# Editing a nanobody against 3-dehydroquinate dehydratase

The target, bacterial 3-dehydroquinate dehydratase: MKILLLNGVNMNMLGRRDPALYGTLTLVELEEIVSERAALIGATVVAEQSNCEGKLVDILQQTDADAVVFNAGAYSHYSYALRDCIECIAVPVVEVHMTDIYKRKEFRHTDVLADVCRARFYGNGINSYIEAVDFAVREWGKNE

The starting nanobody, numbered sequentially rather than by an antibody scheme: EVQLVESGGGLVQAGGSLRLSCVASGILYGLYSMAWYRQPPGNERDWVATILRSGIKYADSVKGRFTVSRDNAKNTLYLQMNSLEPEDTATYYCWDYVSGIWGQGTLVTVSS

Predicted structure:
């Protein structure tokens, strides 16, 4: 089983942001840990990151992965381009936020991706990604 | 299944040293992707150090004073704490990122 780990806007800055909100890991370190979890449970991870909304759309449309674990960053609050993309592709998407967006400012409480994603995990830092990978393997992991 | 048991905490005077141990069972990947955290009395849990295959990282407040090491034969992760200060007083936890399991914690008290 192949999982696309997709990180959106500003996620390349992980490790240089507020550690109370985002922890201390860099994006590469997060990808290492998530890949180790996936390997333990019979999946492989391919990681991509972009700040560009259009590139994220292209990656989602072109992926050959069996599932996507997607933290869109701030795009989750307003990107109907990503929402429509997720709705029209066959690949299931599991949404991730590192922070509890409902404990942050009001404009972050809207999540336009949530109802087109198969599940959403948030507020637990890197453990939100671990939960998303576990979910994806449980729901779509088959011996092929 | 992963289980983590910390030990080695205690009372020490400022300037002193302690070595904390985290005995891990059920870890198959050589004691990588693990971290030390601490929770000072009445405060939130703070990150101390992380060990990855790519390297070891430390919080700025402990750099040069604390060292993480591992002994795969004993299945144990260590935190060597030198030049202890009263602000290092906390319950110390080990954490396995891959399994999401915390240890029970070990209390360190640094008196002035």
């Amino acid at each position: 089983m192949k999982i696309l780990l997709l990180n959106g806007v500003n996620m390349n800055m992980l490790g240089r942001r507020d550690p109370a909100l985002y922890g201390t890991l860099t994006l590469v370190e997060l990808e290492e840990i998530v890949s180790e979890r996936a390997a333990l449970i019979g999946a492989t991870v391919v990681a991509e990151q972009s700040n560009c909304e259009g590139k994220l759309v292209d990656i989602l449309q072109q992926t050959d992965a069996d599932a996507v674990v997607f933290n869109a960053g701030a795009y989750s609050h307003y990107s109907y381009a990503l929402r429509d993309c997720i709705e029209c592709i066959a690949v299931p998407v599991v949404e991730v936020h590192m922070t509890d967006i409902y404990k942050r400012k009001e404009f972050r409480h809207t999540d336009v991706l949530a109802d087109v994603c198969r599940a959403r995990f948030y507020g637990n830092g890197i453990n939100s990604y671990i939960e998303a990978v576990d979910f994806a393997v449980r729901e779509w992991g088959k011996n092929e | 299944e992963v289980q983590l048991v910390e030990s080695g905490g205690g009372l020490v005077q400022a300037g002193g040293s302690l070595r904390l141990s985290c005995v891990a069972s059920g870890i198959l990947y050589g004691l990588y992707s693990m971290a030390w955290y601490r929770q000072p009395p009445g405060n939130e849990r703070d990150w101390v150090a992380t060990i990855l295959r790519s390297g070891i990282k430390y919080a700025d407040s402990v750099k040069g004073r604390f060292t993480v090491s591992r002994d795969n034969a004993k299945n144990t992760l260590y935190l060597q704490m030198n030049s202890l200060e009263p602000e290092d007083t906390a319950t110390y936890y080990c954490w396995d990122y891959v399994s999401g399991i915390w240890g029970q914690g070990t209390l360190v008290t640094v008196s002035s």

Every structure and binding effect described here was predicted by computation, not measured.

Mutant 1. Tyr29Glu + Ser33Glu changed the binder's CDR1 loop, where Tyr29 rested on target Leu40 and Ser33 hydrogen-bonded to target Glu36. Relative to the starting design, the first parent, the pair was predicted to be highly detrimental to binding. The mutant could not be placed reliably on the target. Two new negative charges near an acidic helix probably caused repulsion.

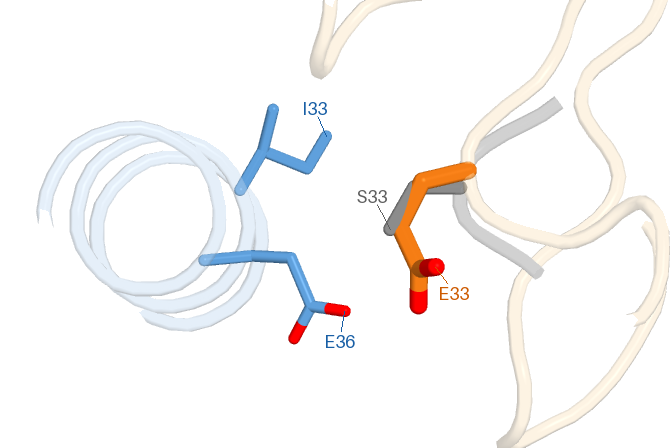
Ser33Glu beside target Ile33 and Glu36, with the old side chain in gray, the new one in orange and target residues in blue. In every panel, a dashed line is a polar contact in that particular model; some don't hold up in repeat predictions, and the text doesn't count them.

Mutant 2. Arg53Pro + Tyr97Arg replaced a CDR2 arginine, which made a backbone hydrogen bond with target Glu32 and a salt bridge with Glu36, and a CDR3 tyrosine lying against target Leu25, Ile33 and Ile126. Our model suggested that the edits severely hindered recognition. No dependable binding mode emerged. Proline cannot donate a backbone hydrogen bond and arginine is a poor match for a hydrophobic patch, so either could have been responsible.

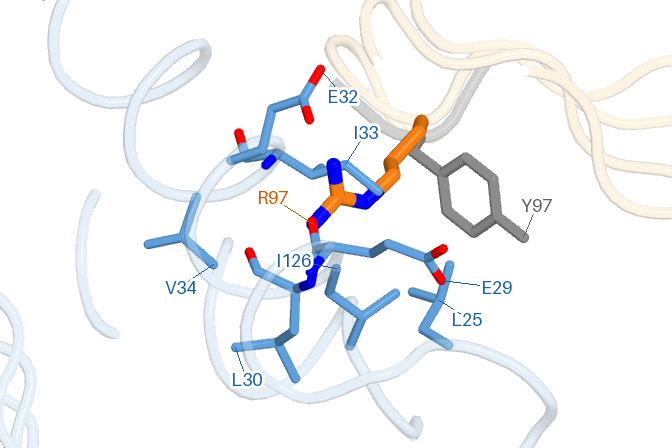
Tyr97Arg, overlaid on the parent's pose, among target residues including Leu25, Ile33 and Ile126.

Mutant 3. Arg53Lys + Ser99Arg exchanged the same arginine, the partner of target Glu32 and Glu36, along with a CDR3 serine that had no lasting contact. Predicted affinity increased greatly, and this mutant became the parent. Lys53 kept the backbone bond but lost the salt bridge, while Arg99 only grazed target Arg37 and Leu40. Target Glu32 gained packing from binder Leu52 and a backbone hydrogen bond with binder Ser54. A better-seated CDR2 may have helped, though this comparison could not separate the edits.

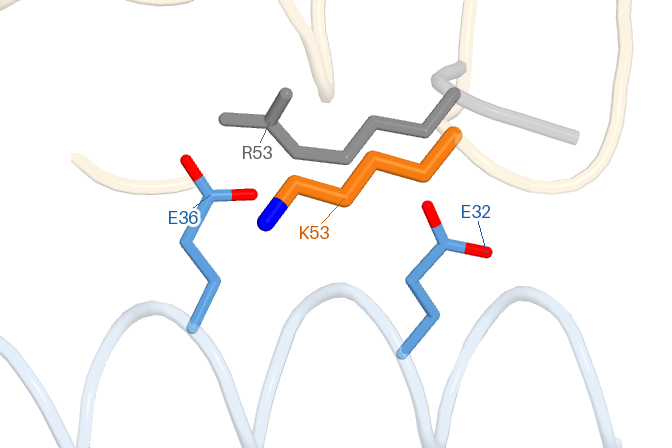
Arg53Lys beside target Glu32 and Glu36.

Mutant 4. Lys53Leu + Val98Ile altered the lysine bonded to target Glu32 and a CDR3 valine that touched target Glu36, Arg37 and Leu40, with a backbone hydrogen bond to Arg37. Under these edits, computed affinity went down sharply. Leu53 kept its backbone bond, but Ile98 lost both Leu40 and the bond to Arg37, and binder Leu52 left target Glu32. The extra bulk at position 98 may have displaced the loop, and losing a positive charge near glutamates may also have hurt.

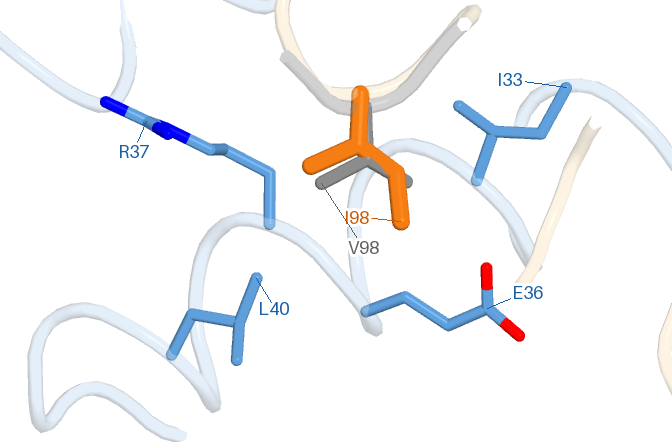
Val98Ile beside target Ile33, Glu36, Arg37 and Leu40.

Mutant 5. Leu52Val + Tyr97Thr shortened two side chains: Leu52 in CDR2, which lay on target Glu29, Glu32 and Ile33, and Tyr97, which covered target Leu25, Ile33 and Ile126. Our model estimated that the pair greatly diminished binding. Val52 retained Glu29 and Ile33, and binder Tyr32 picked up target Glu36, but Thr97 reached only Ile33. Threonine was probably too small to span the hydrophobic patch.

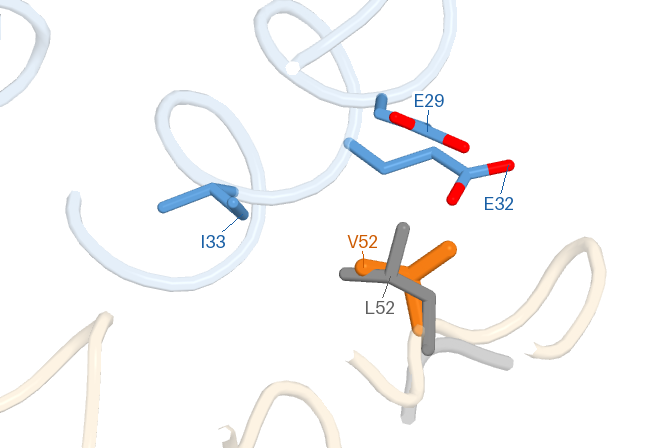
Leu52Val beside target Glu29, Glu32 and Ile33.

Mutant 6. Leu52Val alone trimmed the leucine that contacted target Glu29, Glu32 and Ile33. The edit was predicted to be beneficial for binding and was carried forward. Val52 gave up Glu32, but binder Tyr32 now met target Glu36, and binder Ser33 added packing against target Ile33 and a backbone hydrogen bond with Glu36. The smaller side chain apparently let CDR1 settle closer. This also pointed to Tyr97Thr as the damaging edit in mutant 5.

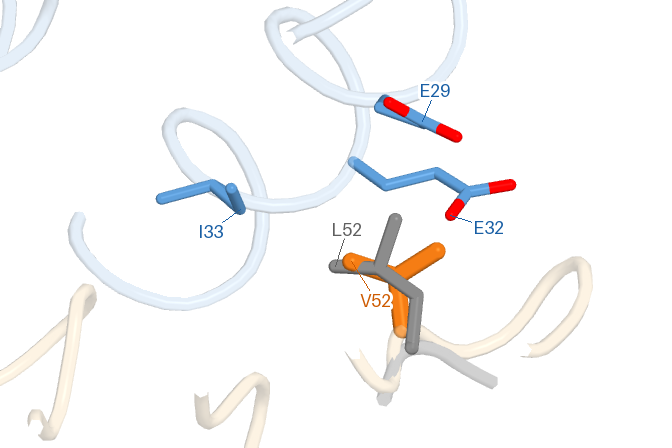
Leu52Val as a single edit, with target Glu29, Glu32 and Ile33.

Mutant 7. Ser33Ala + Val52Leu removed the hydroxyl from a serine that touched target Ile33 and bonded twice to Glu36, and restored leucine where valine met target Glu29 and Ile33. Our model suggested that this hindered recognition. Ala33 kept only Ile33, while Leu52 had the same partners as valine. Target Glu36 lost binder Tyr32 but gained a salt bridge with binder Lys53. Undoing the previous edit could have accounted for the decline, so the cost of alanine remained unclear.

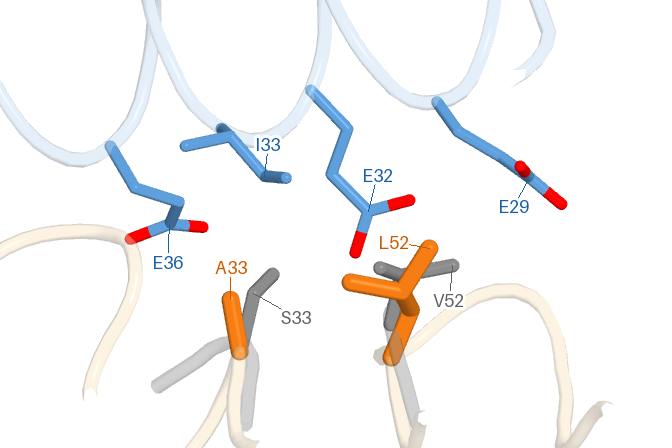
Ser33Ala + Val52Leu with target Glu29, Glu32, Ile33 and Glu36.

Mutant 8. Tyr32Leu + Arg99Pro replaced a CDR1 tyrosine resting on target Glu36 and Leu40 and the arginine that brushed target Arg37 and Leu40. Predicted affinity fell far below the parent's. Leu32 held only Glu36, and Pro99 made just a faint contact with Arg37. Reduced coverage of Leu40, the lost charge and a constrained CDR3 backbone were all plausible causes.

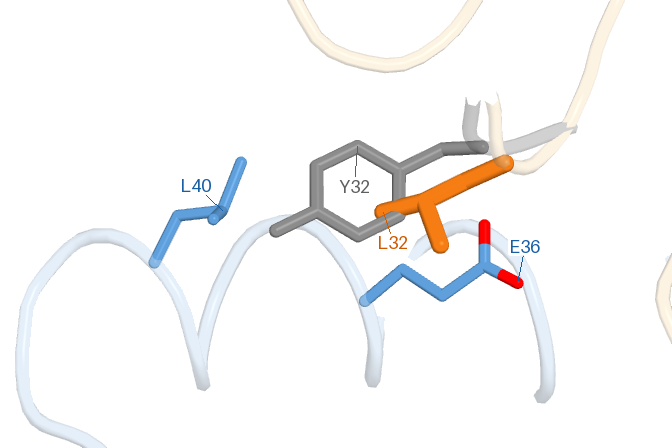
Tyr32Leu beside target Glu36 and Leu40.

Mutant 9. Tyr32Ile + Ser54His changed the same tyrosine on target Glu36 and Leu40, plus a CDR2 serine with two hydrogen bonds to target Glu32. With these edits, modelled affinity went down. Ile32 missed Leu40, and His54 leaned on Glu32, keeping one hydrogen bond but losing the backbone one. Binder Ser33 also lost its backbone bond with target Glu36, and binder Val52 left target Ile33. The bulkier histidine or the branched isoleucine may have nudged the loops out of position.

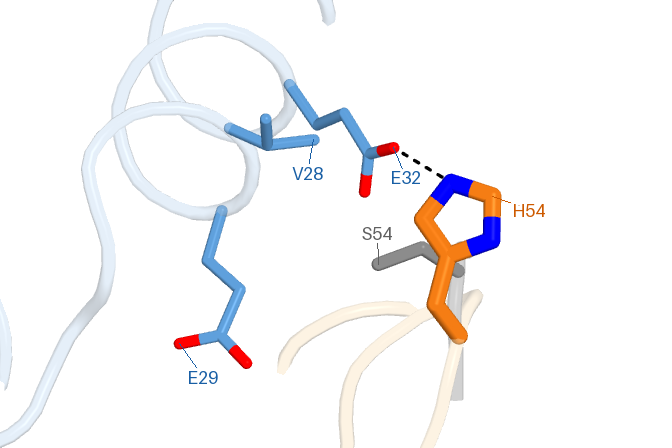
Ser54His beside target Val28, Glu29 and Glu32.

Mutant 10. Tyr32Thr + Ser33Gly shrank two CDR1 neighbours that together contacted target Ile33, Glu36 and Leu40. Our model estimated that binding was essentially unchanged, and the parent was retained. Gly33 hardly reached the target, but Thr32 hydrogen-bonded to Glu36, while binder Val52 and Tyr97 gained target Glu32 and Ile126, respectively. These contacts may have made up for the serine's lost bonds.

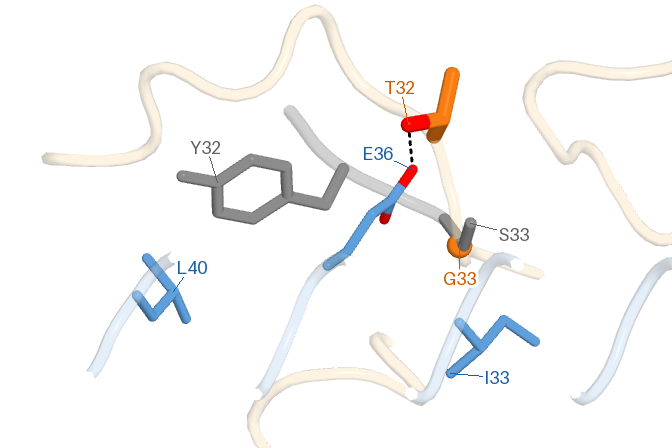
Tyr32Thr + Ser33Gly with target Ile33, Glu36 and Leu40.

Mutant 11. Arg99Ser restored the original residue where arginine only skimmed target Arg37 and Leu40. The reversion was predicted to be strongly detrimental to binding. Ser99 stayed in faint contact with Arg37. Binder Ser33 and Ser54 lost their backbone bonds, and binder Lys57 stopped packing against target Glu29, although Lys53 gained a salt bridge to target Glu36 and Tyr97 reached target Ile126. Arg99 evidently mattered, but its own contacts did not explain why. It may have shaped the loop or complemented the acidic surface from a distance.

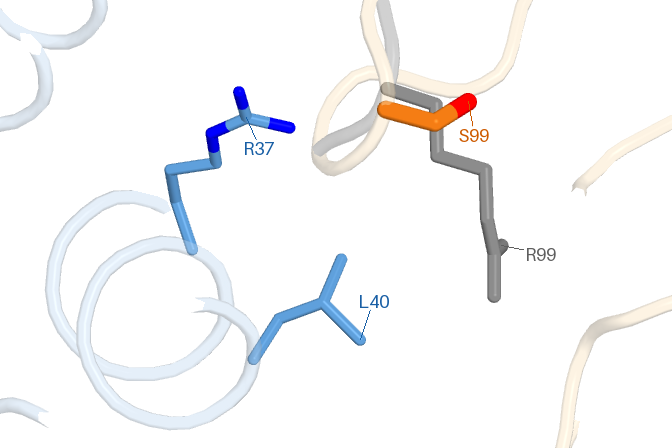
Arg99Ser beside target Arg37 and Leu40.

Mutant 12. Tyr97Asn put an amide in place of the ring lying on target Leu25 and Ile33. Under this edit, predicted affinity dropped steeply. The model found no convincing placement for the binder. As with arginine and threonine here, the likely problem was the loss of a broad surface for covering hydrophobic side chains.

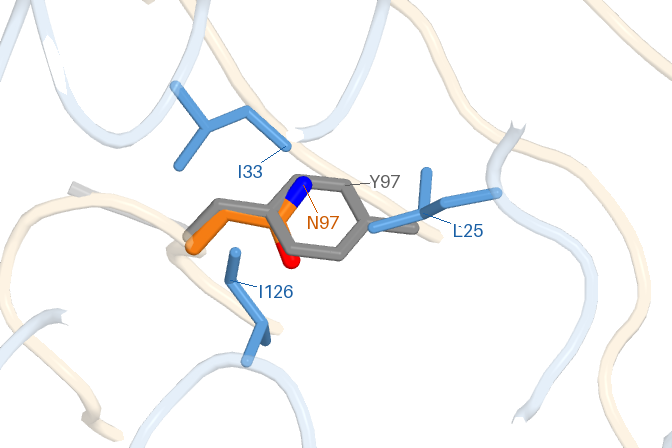
Tyr97Asn beside target Leu25, Ile33 and Ile126.

Mutant 13. Val98Leu + Arg99Gly changed the valine that sat on target Glu36 and Arg37, backbone-bonded to the latter, and the arginine at the edge of target Arg37 and Leu40. Our model estimated that binding was much diminished. Leu98 kept valine's contacts and added target Ile33 and Leu40, while Gly99 had no stable partner. Binder Lys53 engaged target Glu36, but Tyr32, Ser33 and Val52 each lost an interaction. Given mutant 11, removing the arginine may have been enough to cause the drop.

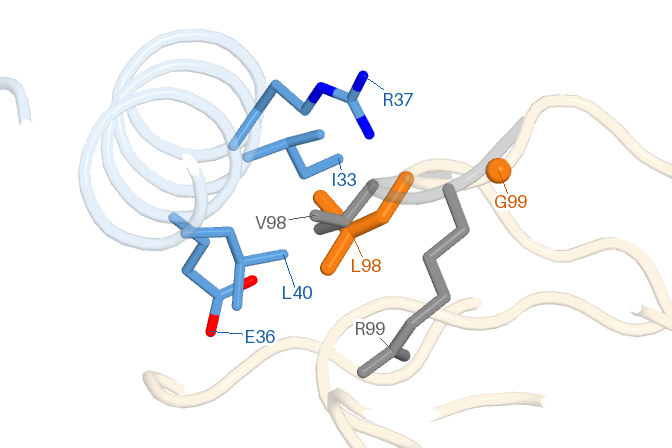
Val98Leu + Arg99Gly with target Ile33, Glu36, Arg37 and Leu40.

Mutant 14. Val52Pro + Lys53Ser edited CDR2, where valine lay against target Glu29 and Ile33 and lysine lightly touched target Glu32 and Glu36. Computed affinity decreased drastically relative to the parent. No trustworthy arrangement of the complex was found. Proline may have distorted the loop, and serine removed a positive charge facing acidic residues.

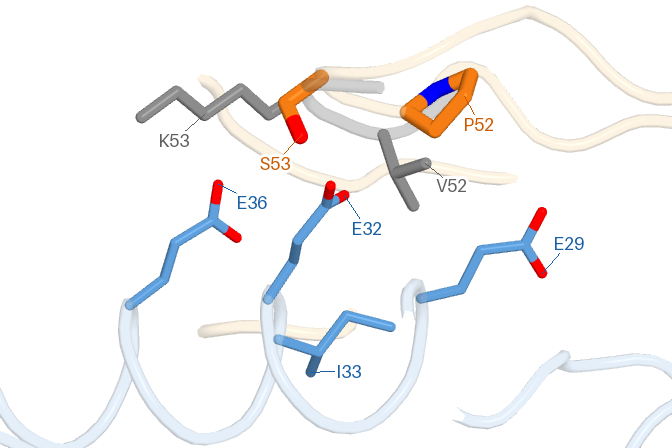
Val52Pro + Lys53Ser, overlaid on the parent's pose, with target Glu29, Glu32, Ile33 and Glu36.

Mutant 15. Tyr32Leu + Gly100Pro replaced the tyrosine on target Glu36 and Leu40 and a CDR3 glycine with no consistent contact. The pair was predicted to be beneficial for binding, and both edits were kept. Leu32 held both of tyrosine's partners, Pro100 brushed target Asn127 and Ile130, and binder Arg99 gained a backbone hydrogen bond with target Arg37. Proline may have steadied CDR3, although neither edit was tested alone. Leucine's presence here suggested that Arg99Pro had been the main liability in mutant 8.

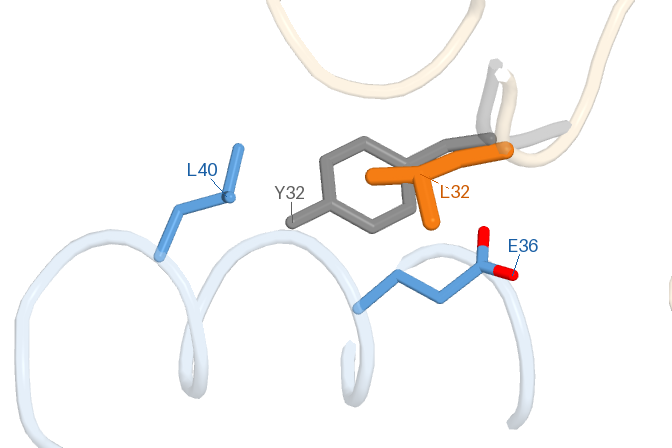
Tyr32Leu with target Glu36 and Leu40.

The best design overall was mutant 15, carrying Tyr32Leu + Leu52Val + Arg53Lys + Ser99Arg + Gly100Pro. Its interface was modelled with confidence, and its predicted binding was far better than the starting nanobody's.

Its sequence: EVQLVESGGGLVQAGGSLRLSCVASGILYGLLSMAWYRQPPGNERDWVATIVKSGIKYADSVKGRFTVSRDNAKNTLYLQMNSLEPEDTATYYCWDYVRPIWGQGTLVTVSS

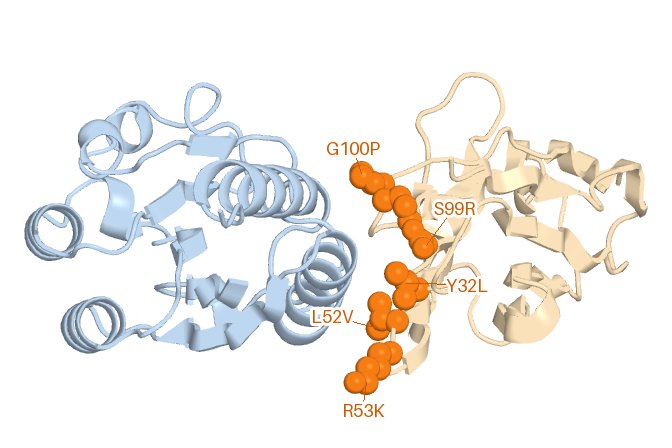
The final complex, with the target in pale blue, the binder in pale orange and side chains that differ from the start as orange spheres.

The predictions favored a binder that covered the target's hydrophobic side chains while offering polar partners to its glutamates. In CDR3, that meant an aromatic Tyr97 over target Leu25 and Ile33, a compact Val98 against target Glu36, Arg37 and Leu40, and Arg99 despite its sparse contacts. In CDR2, valine suited position 52 better than leucine, the small Ser54 hydrogen-bonded to target Glu32, and Lys57 paired with target Glu29. In CDR1, Tyr29 and Leu32 covered target Leu40, and Ser33 bonded to target Glu36, a role that threonine at position 32 seemed able to take over.

The predictions disfavored small polar residues at binder position 97 and every replacement tried for Arg99. On the weaker evidence of paired edits, they also argued against glutamates in CDR1, larger side chains at 54 or 98, and proline at 52, 53 or 99, although proline was accommodated at 100.